The target was a PAS domain-containing protein from Euzebyales, and the sequence used may represent just one domain of it.

Target sequence: MRSPRRGVGPRPLSLHERKMMSGASRPDGGGTAVVIVDRRWKVTHVSPRFTELLGWPPELVSGRSLADLAHPDDQGGFQAALHELDLLGFASLDCRVCHHTGGWWRLAGTMTGHQQLMTLLCEVQPQD

The binding site lay across a set of β-strands and the helices and loops around them. The binder was a nanobody, a single antibody domain with three binding loops, CDR1 to CDR3.

Starting nanobody: QVQLQESGGGLVQAGGSLRLSCAASGSLFGVVLMGWYRQAPGKEREFVAGILGDGSTFYADSVKGRFTISRDNAKNTVYLQMNSLKPEDTAVYYCAVLLDLSRDSSSPFRKLPYYWGQGTQVTVSS

Predicted structure:
């Protein structure tokens, strides 16, 4: 299956599109990660898969806001997610986050919370 | 559906140790997080320790180095080994499991519900 026609001209394929085209057992660099944050998005813990995919050693991301790693144009989604969580008990987050060595990766998932901690179960994929 | 039963609480002197157990009934496929929370009288329930589905562990700062979470998948049991206990550790300790029900055929949509045990009292005397 060829990539969908989203625009005119050449562009890098998304992780999803590469997965569809390759038919291989695993997409390049993508996977499932877990992030534990407080209500200010301060990172408490990242799963080993988060570090493997995004390159951030846990000691360099712990205590930082997840929103600080996100693309400037995606910041509105963070406030929207907190509002959705308060209303529904769960929320979606879909943003671009910076890889430790540069470049943007898509982080898309579902989060839920109890009191002061939120758990984000997300798919992390290269973004071009 | 998961039901959780904690055990192992009790009275211990400061500096002592306790091991909490949480036995889960039911299938634990799709586990995102298993963990322990605690609630002292007059306070909000707070996170203590967690273990992710891939086996990685994380802890509240107040318990790092003193508490160890572990899991026995064959017994559907999670443990909290608590060493060097302090009076400030006095609380009811609750086991919790977070599941991803999107892989359960009985769920039509992605949900991440928490399941809670009944709690076990830990009292640390000075």
């Amino acid at each position: 299956m060829r990539s969908p026609r989203r625009g005119v001209g050449p562009r890098p394929l998304s992780l999803h599109e590469r997965k569809m085209m390759s038919g291989a057992s695993r997409p390049d660099g993508g996977g499932t990660a877990v992030v534990i944050v407080d209500r200010r998005w301060k990172v408490t813990h990242v799963s080993p898969r988060f570090t493997e995919l995004l390159g951030w050693p846990p000691e360099l991301v712990s205590g930082r806001s997840l929103a600080d790693l996100a693309h400037p144009d995606d910041q509105g989604g963070f406030q929207a997610a907190l509002h959705e969580l308060d209303l529904l008990g769960f929320a979606s987050l879909d943003c671009r986050v910076c890889h430790h060595t540069g470049g943007w990766w898509r982080l898309a998932g579902t989060m839920t919370g109890h009191q002061q901690l939120m758990t984000l179960l997300c798919e992390v994929q290269p973004q071009d | 559906q998961v039901q959780l039963q904690e055990s192992g609480g009790g009275l211990v002197q400061a500096g002592g140790s306790l091991r909490l157990s949480c036995a889960a009934s039911g299938s634990l496929f799709g586990v995102v997080l298993m963990g322990w929370y605690r609630q002292a009288p007059g306070k909000e329930r707070e996170f203590v320790a967690g273990i992710l589905g891939d086996g990685s562990t994380f802890y509240a700062d107040s318990v790092k180095g003193r508490f160890t979470i572990s899991r026995d998948n064959a017994k559907n049991t999670v443990y909290l080994q608590m060493n060097s206990l302090k009076p400030e550790d006095t609380a009811v300790y609750y086991c919790a499991v977070l599941l991803d029900l999107s892989r359960d055929s009985s769920s039509p949509f992605r949900k991440l519900p928490y399941y809670w045990g009944q709690g076990t009292q830990v009292t640390v005397s000075s």

Residues are numbered sequentially along each chain, rather than by an antibody convention. The target's strands offered nonpolar side chains, including Val34, Ile36, Leu117 and Leu121, among polar ones such as His45, Thr110, Thr112, His114 and Thr119.

In each round, mutations were made in the template, meaning the best design so far, and the variant was compared with it. All structures and binding effects were computed, and would need experiments to confirm them.

## Round 1: Val32

With tyrosine in place of Val32 in CDR1, predicted binding was much weaker. The valine had rested against target Val34, a pairing of two small nonpolar side chains. The variant could not be placed reliably on the target, possibly because the larger phenol ring did not fit that space.

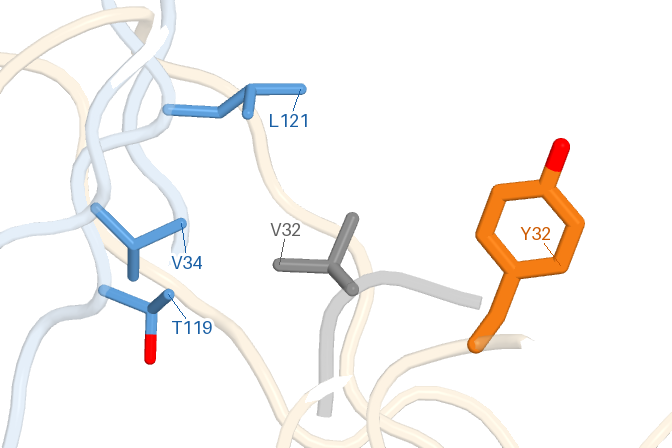
Tyrosine (orange) in place of binder Val32 (gray), overlaid on the template's pose beside target Val34, Thr119 and Leu121 (blue). These views use one predicted model apiece and draw its polar contacts as dashes; the text counts only contacts that most of the models share.

## Round 2: Leu112

Isoleucine in place of Leu112 in CDR3 lowered predicted affinity sharply. Leucine had lain against target Thr110, Met111, Thr112 and Leu121, whereas the variant gave no dependable complex. The two side chains are equal in size, but isoleucine branches nearer the backbone, which suggested that shape mattered here.

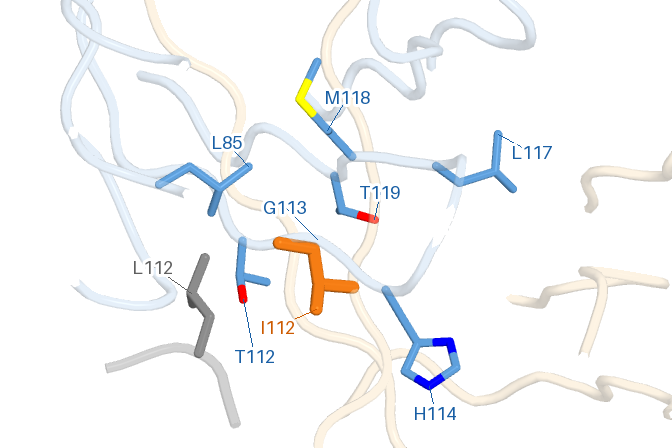
Isoleucine in place of binder Leu112, overlaid on the template's pose near target Thr112, His114 and Thr119.

## Round 3: Val31, Met34 and Tyr114

A variant with threonine in place of Val31, alanine in place of Met34 and glutamate in place of Tyr114 came out behind in the prediction. Neither CDR1 position, 31 or 34, touched the target steadily before or after. In CDR3, the tyrosine's hydrogen bond to target Thr119 gave way to one from glutamate to target Thr112. The nanobody shifted, and its Phe47 moved from target Leu117 to Ile36. No single mutation could be blamed.

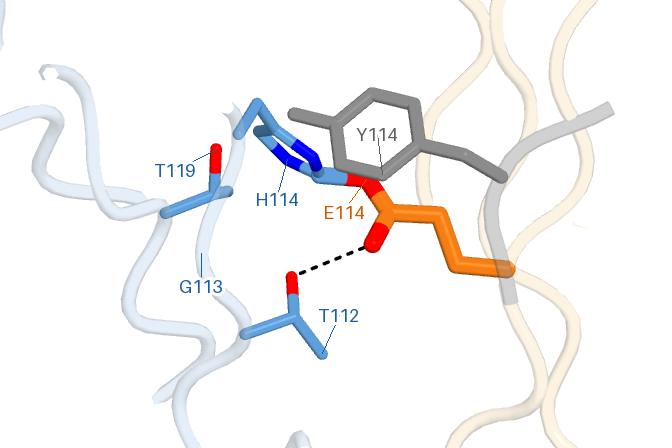
Glutamate in place of binder Tyr114, with target Thr112, His114 and Thr119.

## Round 4: Leu52

Aspartate in place of Leu52 made predicted binding far weaker. This CDR2 leucine had covered target Val34, His45 and Ser47, and without it no convincing binding arrangement emerged. Burying a carboxylate against valine would strip away its water with little compensation, a plausible source of the loss.

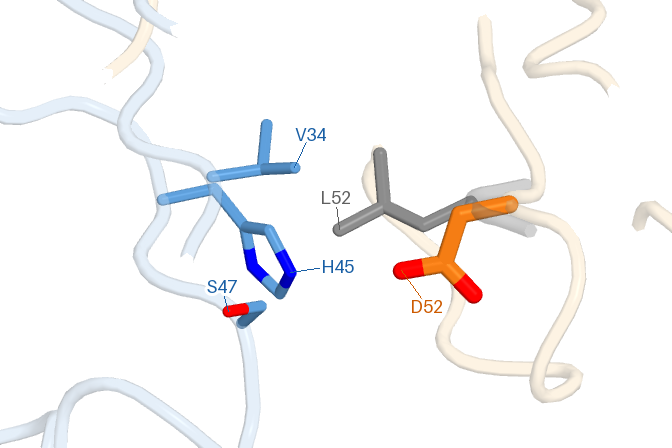
Aspartate in place of binder Leu52, overlaid on the template's pose near target Val34, His45 and Ser47.

## Round 5: Leu33

Predicted affinity was much lower with serine in place of Leu33, and the nanobody's placement became uncertain. The leucine had only grazed target Thr119, so its contacts did not explain the result. It may instead have supported the conformation of the binding loops.

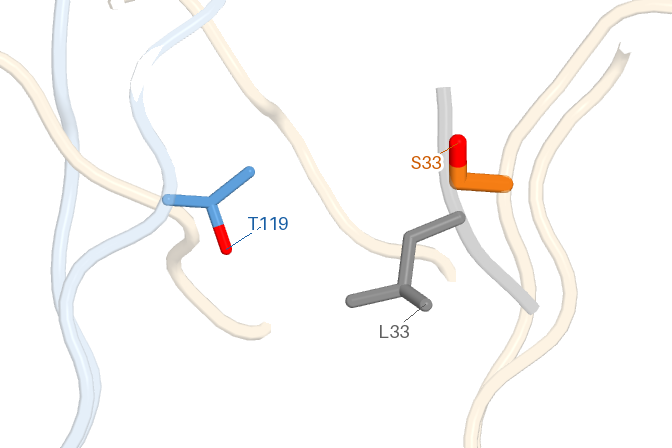
Serine in place of binder Leu33, overlaid on the template's pose near target Thr119.

## Round 6: Leu52

Glutamine in place of Leu52 came out far behind in the prediction. No reliable complex formed to replace the leucine's packing on target Val34, His45 and Ser47. Since glutamine is polar but neutral, charge alone could not account for both this round and round 4. The patch appeared to prefer a nonpolar partner.

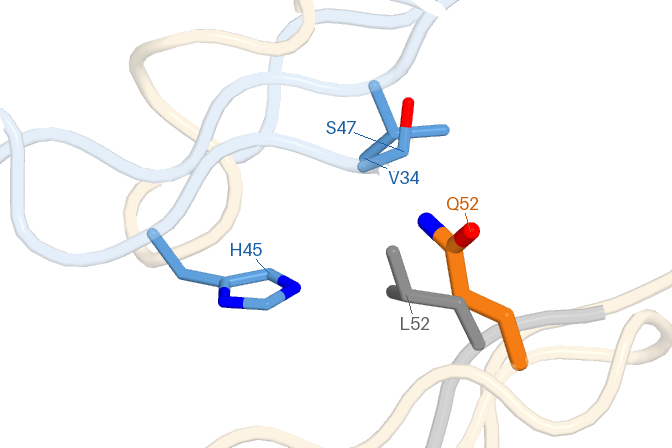
Glutamine in place of binder Leu52, overlaid on the template's pose near target Val34, His45 and Ser47.

## Round 7: Leu52, Phe58 and Arg110

Together, serine in place of Leu52, leucine in place of Phe58 and leucine in place of Arg110 greatly weakened predicted binding. In the template, Phe58 had met target Ile36 and His45, next to the patch under binder Leu52, while Arg110 had touched target Thr110. The variant had no well-defined position. Shrinking two CDR2 side chains probably cost packing, although the three effects were inseparable.

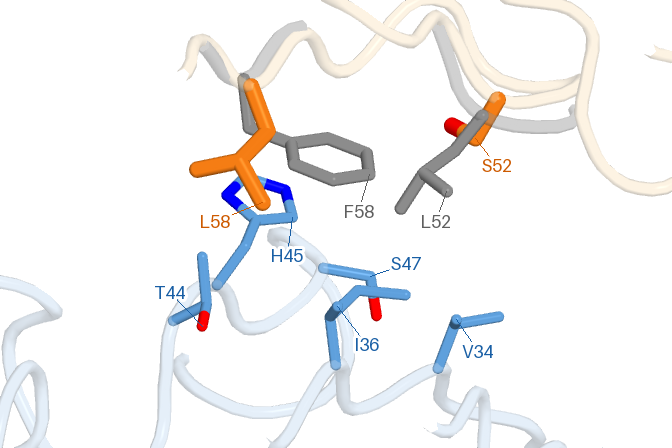
Leucine in place of binder Phe58 and serine in place of Leu52, overlaid on the template's pose near target Val34, Ile36 and His45.

## Round 8: Phe58, Leu112 and Tyr114

Threonine in place of Phe58, with phenylalanine in place of both Leu112 and Tyr114, gave far lower predicted affinity and no trustworthy complex. The mutations removed the ring over target Ile36 and His45, added bulk beside target Thr112, and altered the residue that had hydrogen-bonded to target Thr119. Any of these could have contributed.

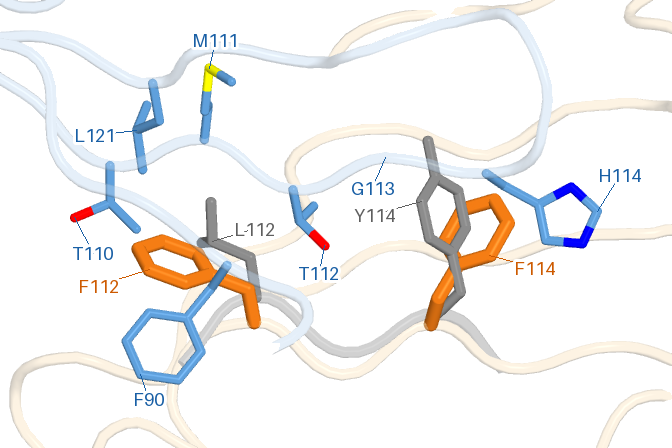
Phenylalanine in place of binder Leu112 and Tyr114, overlaid on the template's pose near target Thr110, Thr112 and His114.

## Round 9: Leu112

With valine in place of Leu112, predicted binding was much weaker, and the variant's contacts could not be assigned. Valine is shorter than the leucine that had spanned target Thr110 to Thr112 and Leu121, and it shares isoleucine's early branch. Both results implied that nonpolar character alone was insufficient here.

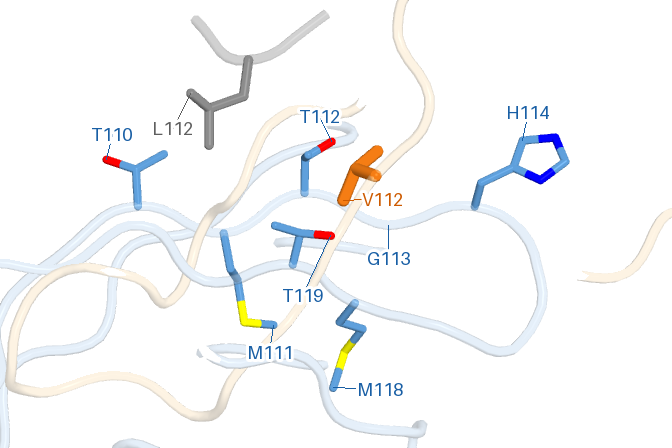
Valine in place of binder Leu112, overlaid on the template's pose near target Thr110, Met111 and Thr112.

## Round 10: Phe58

Histidine in place of Phe58 left the design far behind in the prediction, without a credible bound position. Histidine retains a flat ring, but a smaller and more polar one. Target Ile36 and His45 were probably better served by phenylalanine's broad hydrocarbon face.

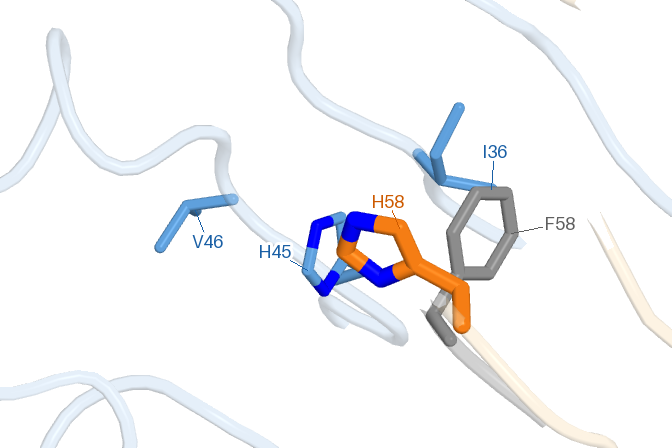
Histidine in place of binder Phe58, overlaid on the template's pose near target Ile36, His45 and Val46.

## Round 11: Leu52, Ser56 and Tyr114

Glutamine in place of Leu52, aspartate in place of Ser56 and glutamate in place of Tyr114 lowered predicted affinity steeply. Ser56 had leaned on target Pro48, but the new complex was too uncertain to interpret. Glutamine at position 52 had been damaging by itself, so little could be learned about the two acidic residues.

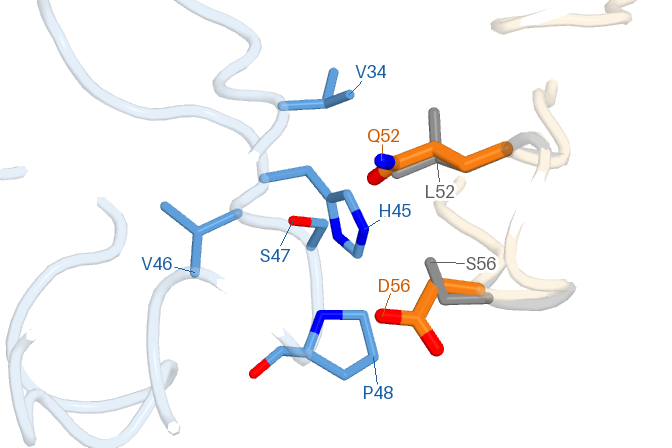
Glutamine in place of binder Leu52 and aspartate in place of Ser56, overlaid on the template's pose near target Val34, His45 and Pro48.

## Round 12: Leu101

Aspartate in place of Leu101 made predicted binding much stronger, and this variant became the template. Neither side chain at this CDR3 position made steady contact with the target. Further along the loop, however, binder Phe109 gained packing against target Ser92, Asp94 and Ala108. The benefit therefore seemed indirect: exchanging a nonpolar residue for one at home in water may have favored a loop conformation that brought the ring onto the strands.

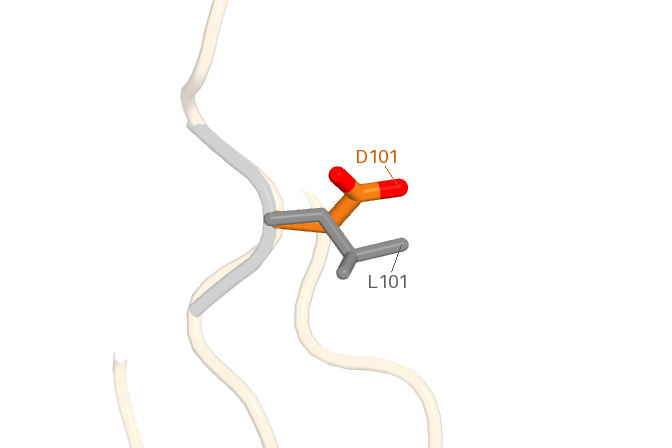
Aspartate in place of binder Leu101, with the earlier binder overlaid on the new pose and no target residue close enough to draw.

## Round 13: Gly53, Pro113 and Tyr114

With serine in place of Gly53, aspartate in place of Pro113 and glutamate in place of Tyr114, the design came out far ahead in the prediction. All three mutations joined Asp101 in the template.

Binder positions 53 and 113 had no steady target contact before or after. Tyr114 had by then been lying against target Thr112 and Gly113, whereas glutamate packed against target His114 and hydrogen-bonded to it, a natural pairing of carboxylate and imidazole. The nanobody shifted, and its Val32 left target Val34. The new bond may have helped, but glutamate was never tested alone and had also appeared in the losing variants of rounds 3 and 11.

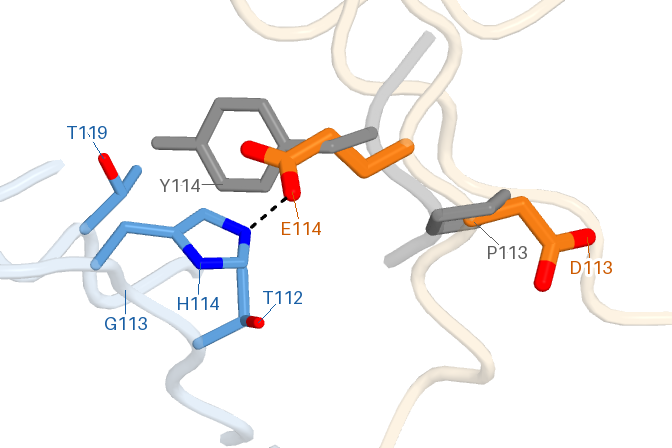
Glutamate in place of binder Tyr114 and aspartate in place of Pro113, with target Thr112, Gly113 and His114.

## Round 14: Leu52, Ser106 and Arg110

Valine in place of Leu52, arginine in place of Ser106 and tyrosine in place of Arg110 gave much weaker predicted binding. Valine still reached target Val34, but not His45 or Ser47. Arg110 had packed against target Leu15 and Leu121 and made a backbone hydrogen bond to target Thr110, while tyrosine held no steady contact. Position 106 lost its faint touch on target Arg18. As the nanobody shifted, its Pro108 and Phe109 also lost packing, so the damage may have been shared between CDR2 and CDR3.

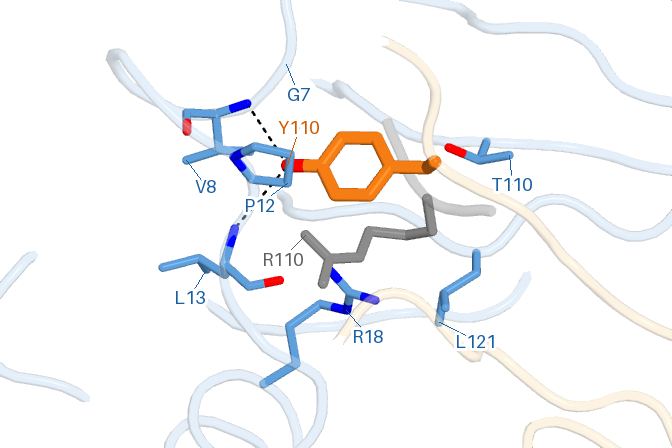
Tyrosine in place of binder Arg110, with target Arg18, Thr110 and Leu121.

## Round 15: Leu52, Leu98 and Ser105

Combining valine in place of Leu52, serine in place of Leu98 and glycine in place of Ser105 made predicted affinity far lower. Valine again kept only target Val34. Leu98 had sat against target Thr112 and Thr119, whose methyl groups can support nonpolar packing, but serine merely brushed Thr119. Ser105 had contacted target Ser14 and Leu15 and formed a backbone hydrogen bond to target Arg18, whereas glycine just skimmed Leu15. Each smaller residue thus gave up contact, and the nanobody's position shifted.

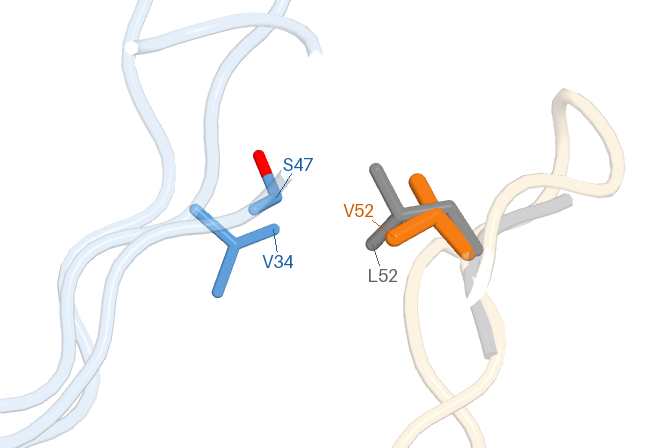
Valine in place of binder Leu52 near target Val34 and Ser47, with the earlier binder overlaid on the new pose.

## Round 16: Leu33, Leu52 and Phe109

The variant with methionine in place of Leu33, valine in place of Leu52 and tryptophan in place of Phe109 came out far behind in the prediction. Phe109 had fitted against target Ser92, Asp94, Ala108 and Gly109. The larger indole kept only Ser92 and reached target Pro12. Methionine scarcely met the target, and valine retained only target Val34. As in round 15, the nanobody shifted and its Ser56 lost a hydrogen bond to target His45, hinting that the shared valine unsettled CDR2.

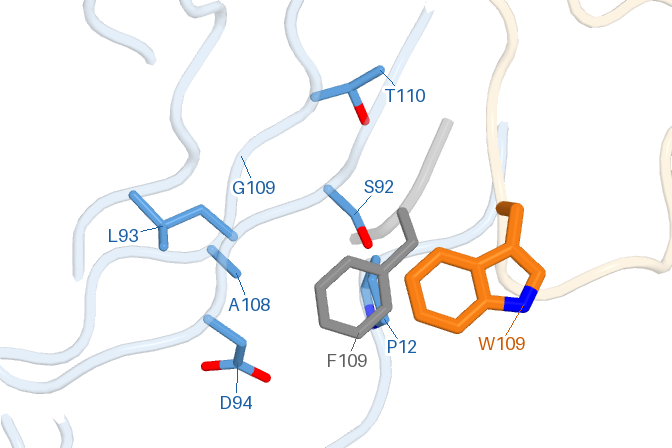
Tryptophan in place of binder Phe109, with target Pro12, Ser92, Asp94 and Ala108.

## Round 17: Leu52, Ser56 and Phe109

With isoleucine in place of Leu52, aspartate in place of Ser56 and lysine in place of Phe109, predicted binding was far weaker, and the nanobody adopted a different pose. Isoleucine, like valine, touched only target Val34. Aspartate lost the serine's hydrogen bond to target His45 and only grazed target Pro48 and Arg49. Lysine left the phenylalanine's site to lie against target Phe90 and form a salt bridge with target Glu84. That ion pair evidently did not offset the losses.

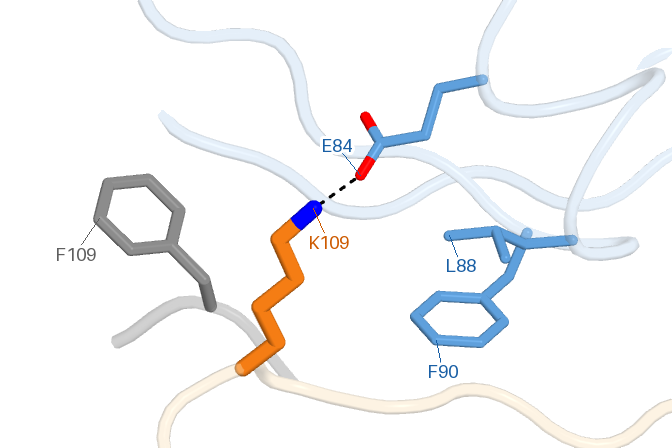
Lysine in place of binder Phe109 near target Glu84, Leu88 and Phe90, with the earlier binder overlaid on the new pose.

## Round 18: Arg110

Lysine in place of Arg110 lowered predicted affinity greatly, despite preserving the charge. It kept the backbone hydrogen bond to target Thr110 and the packing on target Leu121, and added a salt bridge to target Glu123. However, it no longer touched target Leu15. Binder Pro108 also came away from target Ala108 and Glu123, and binder Phe109 from target Ser92. Arginine's longer reach and flat guanidinium group may have helped seat this stretch of CDR3.

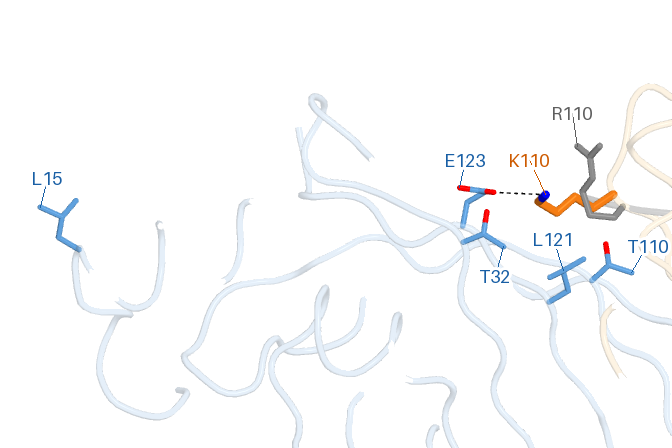
Lysine in place of binder Arg110, with target Leu15, Thr110, Leu121 and Glu123.

## The final design

The best design was the template from round 13, with predicted binding far stronger than at the start. It carried serine in place of Gly53, aspartate in place of both Leu101 and Pro113, and glutamate in place of Tyr114.

Final nanobody: QVQLQESGGGLVQAGGSLRLSCAASGSLFGVVLMGWYRQAPGKEREFVAGILSDGSTFYADSVKGRFTISRDNAKNTVYLQMNSLKPEDTAVYYCAVLLDDSRDSSSPFRKLDEYWGQGTQVTVSS

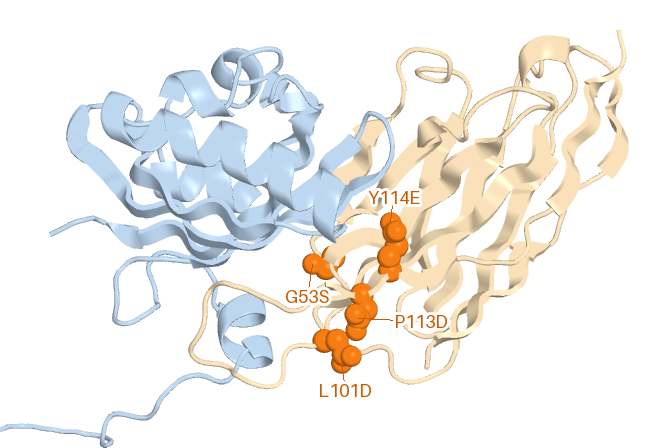
The final complex, with the target pale blue, the binder pale orange and the side chains that differ from the start as orange spheres.

In CDR2, the predictions favored nonpolar side chains of particular shapes: leucine at 52 over target Val34, His45 and Ser47, and phenylalanine at 58 over target Ile36 and His45. In CDR3, they favored leucine at 112 along target Thr110 to Thr112, and arginine at 110 against target Leu15 and Leu121. In CDR1, they favored keeping the small Val32 and the nonpolar Leu33. Aspartate was preferred at binder position 101, although it made no steady target contact.

The modelled interface also relied on binder Leu98 and Phe109 for packing on the strands, Ser56, Ser105 and Glu114 for hydrogen bonds, and Asp100 for a salt bridge to target Lys19. None of these was mutated alone, so their individual worth was less certain.

The predictions argued against polar residues at binder positions 33, 52 and 58, a bulky ring at 32, and valine or isoleucine at 112 and probably at 52. Even conservative mutations could be costly, and variants that gained a salt bridge while losing established packing came out behind in the prediction.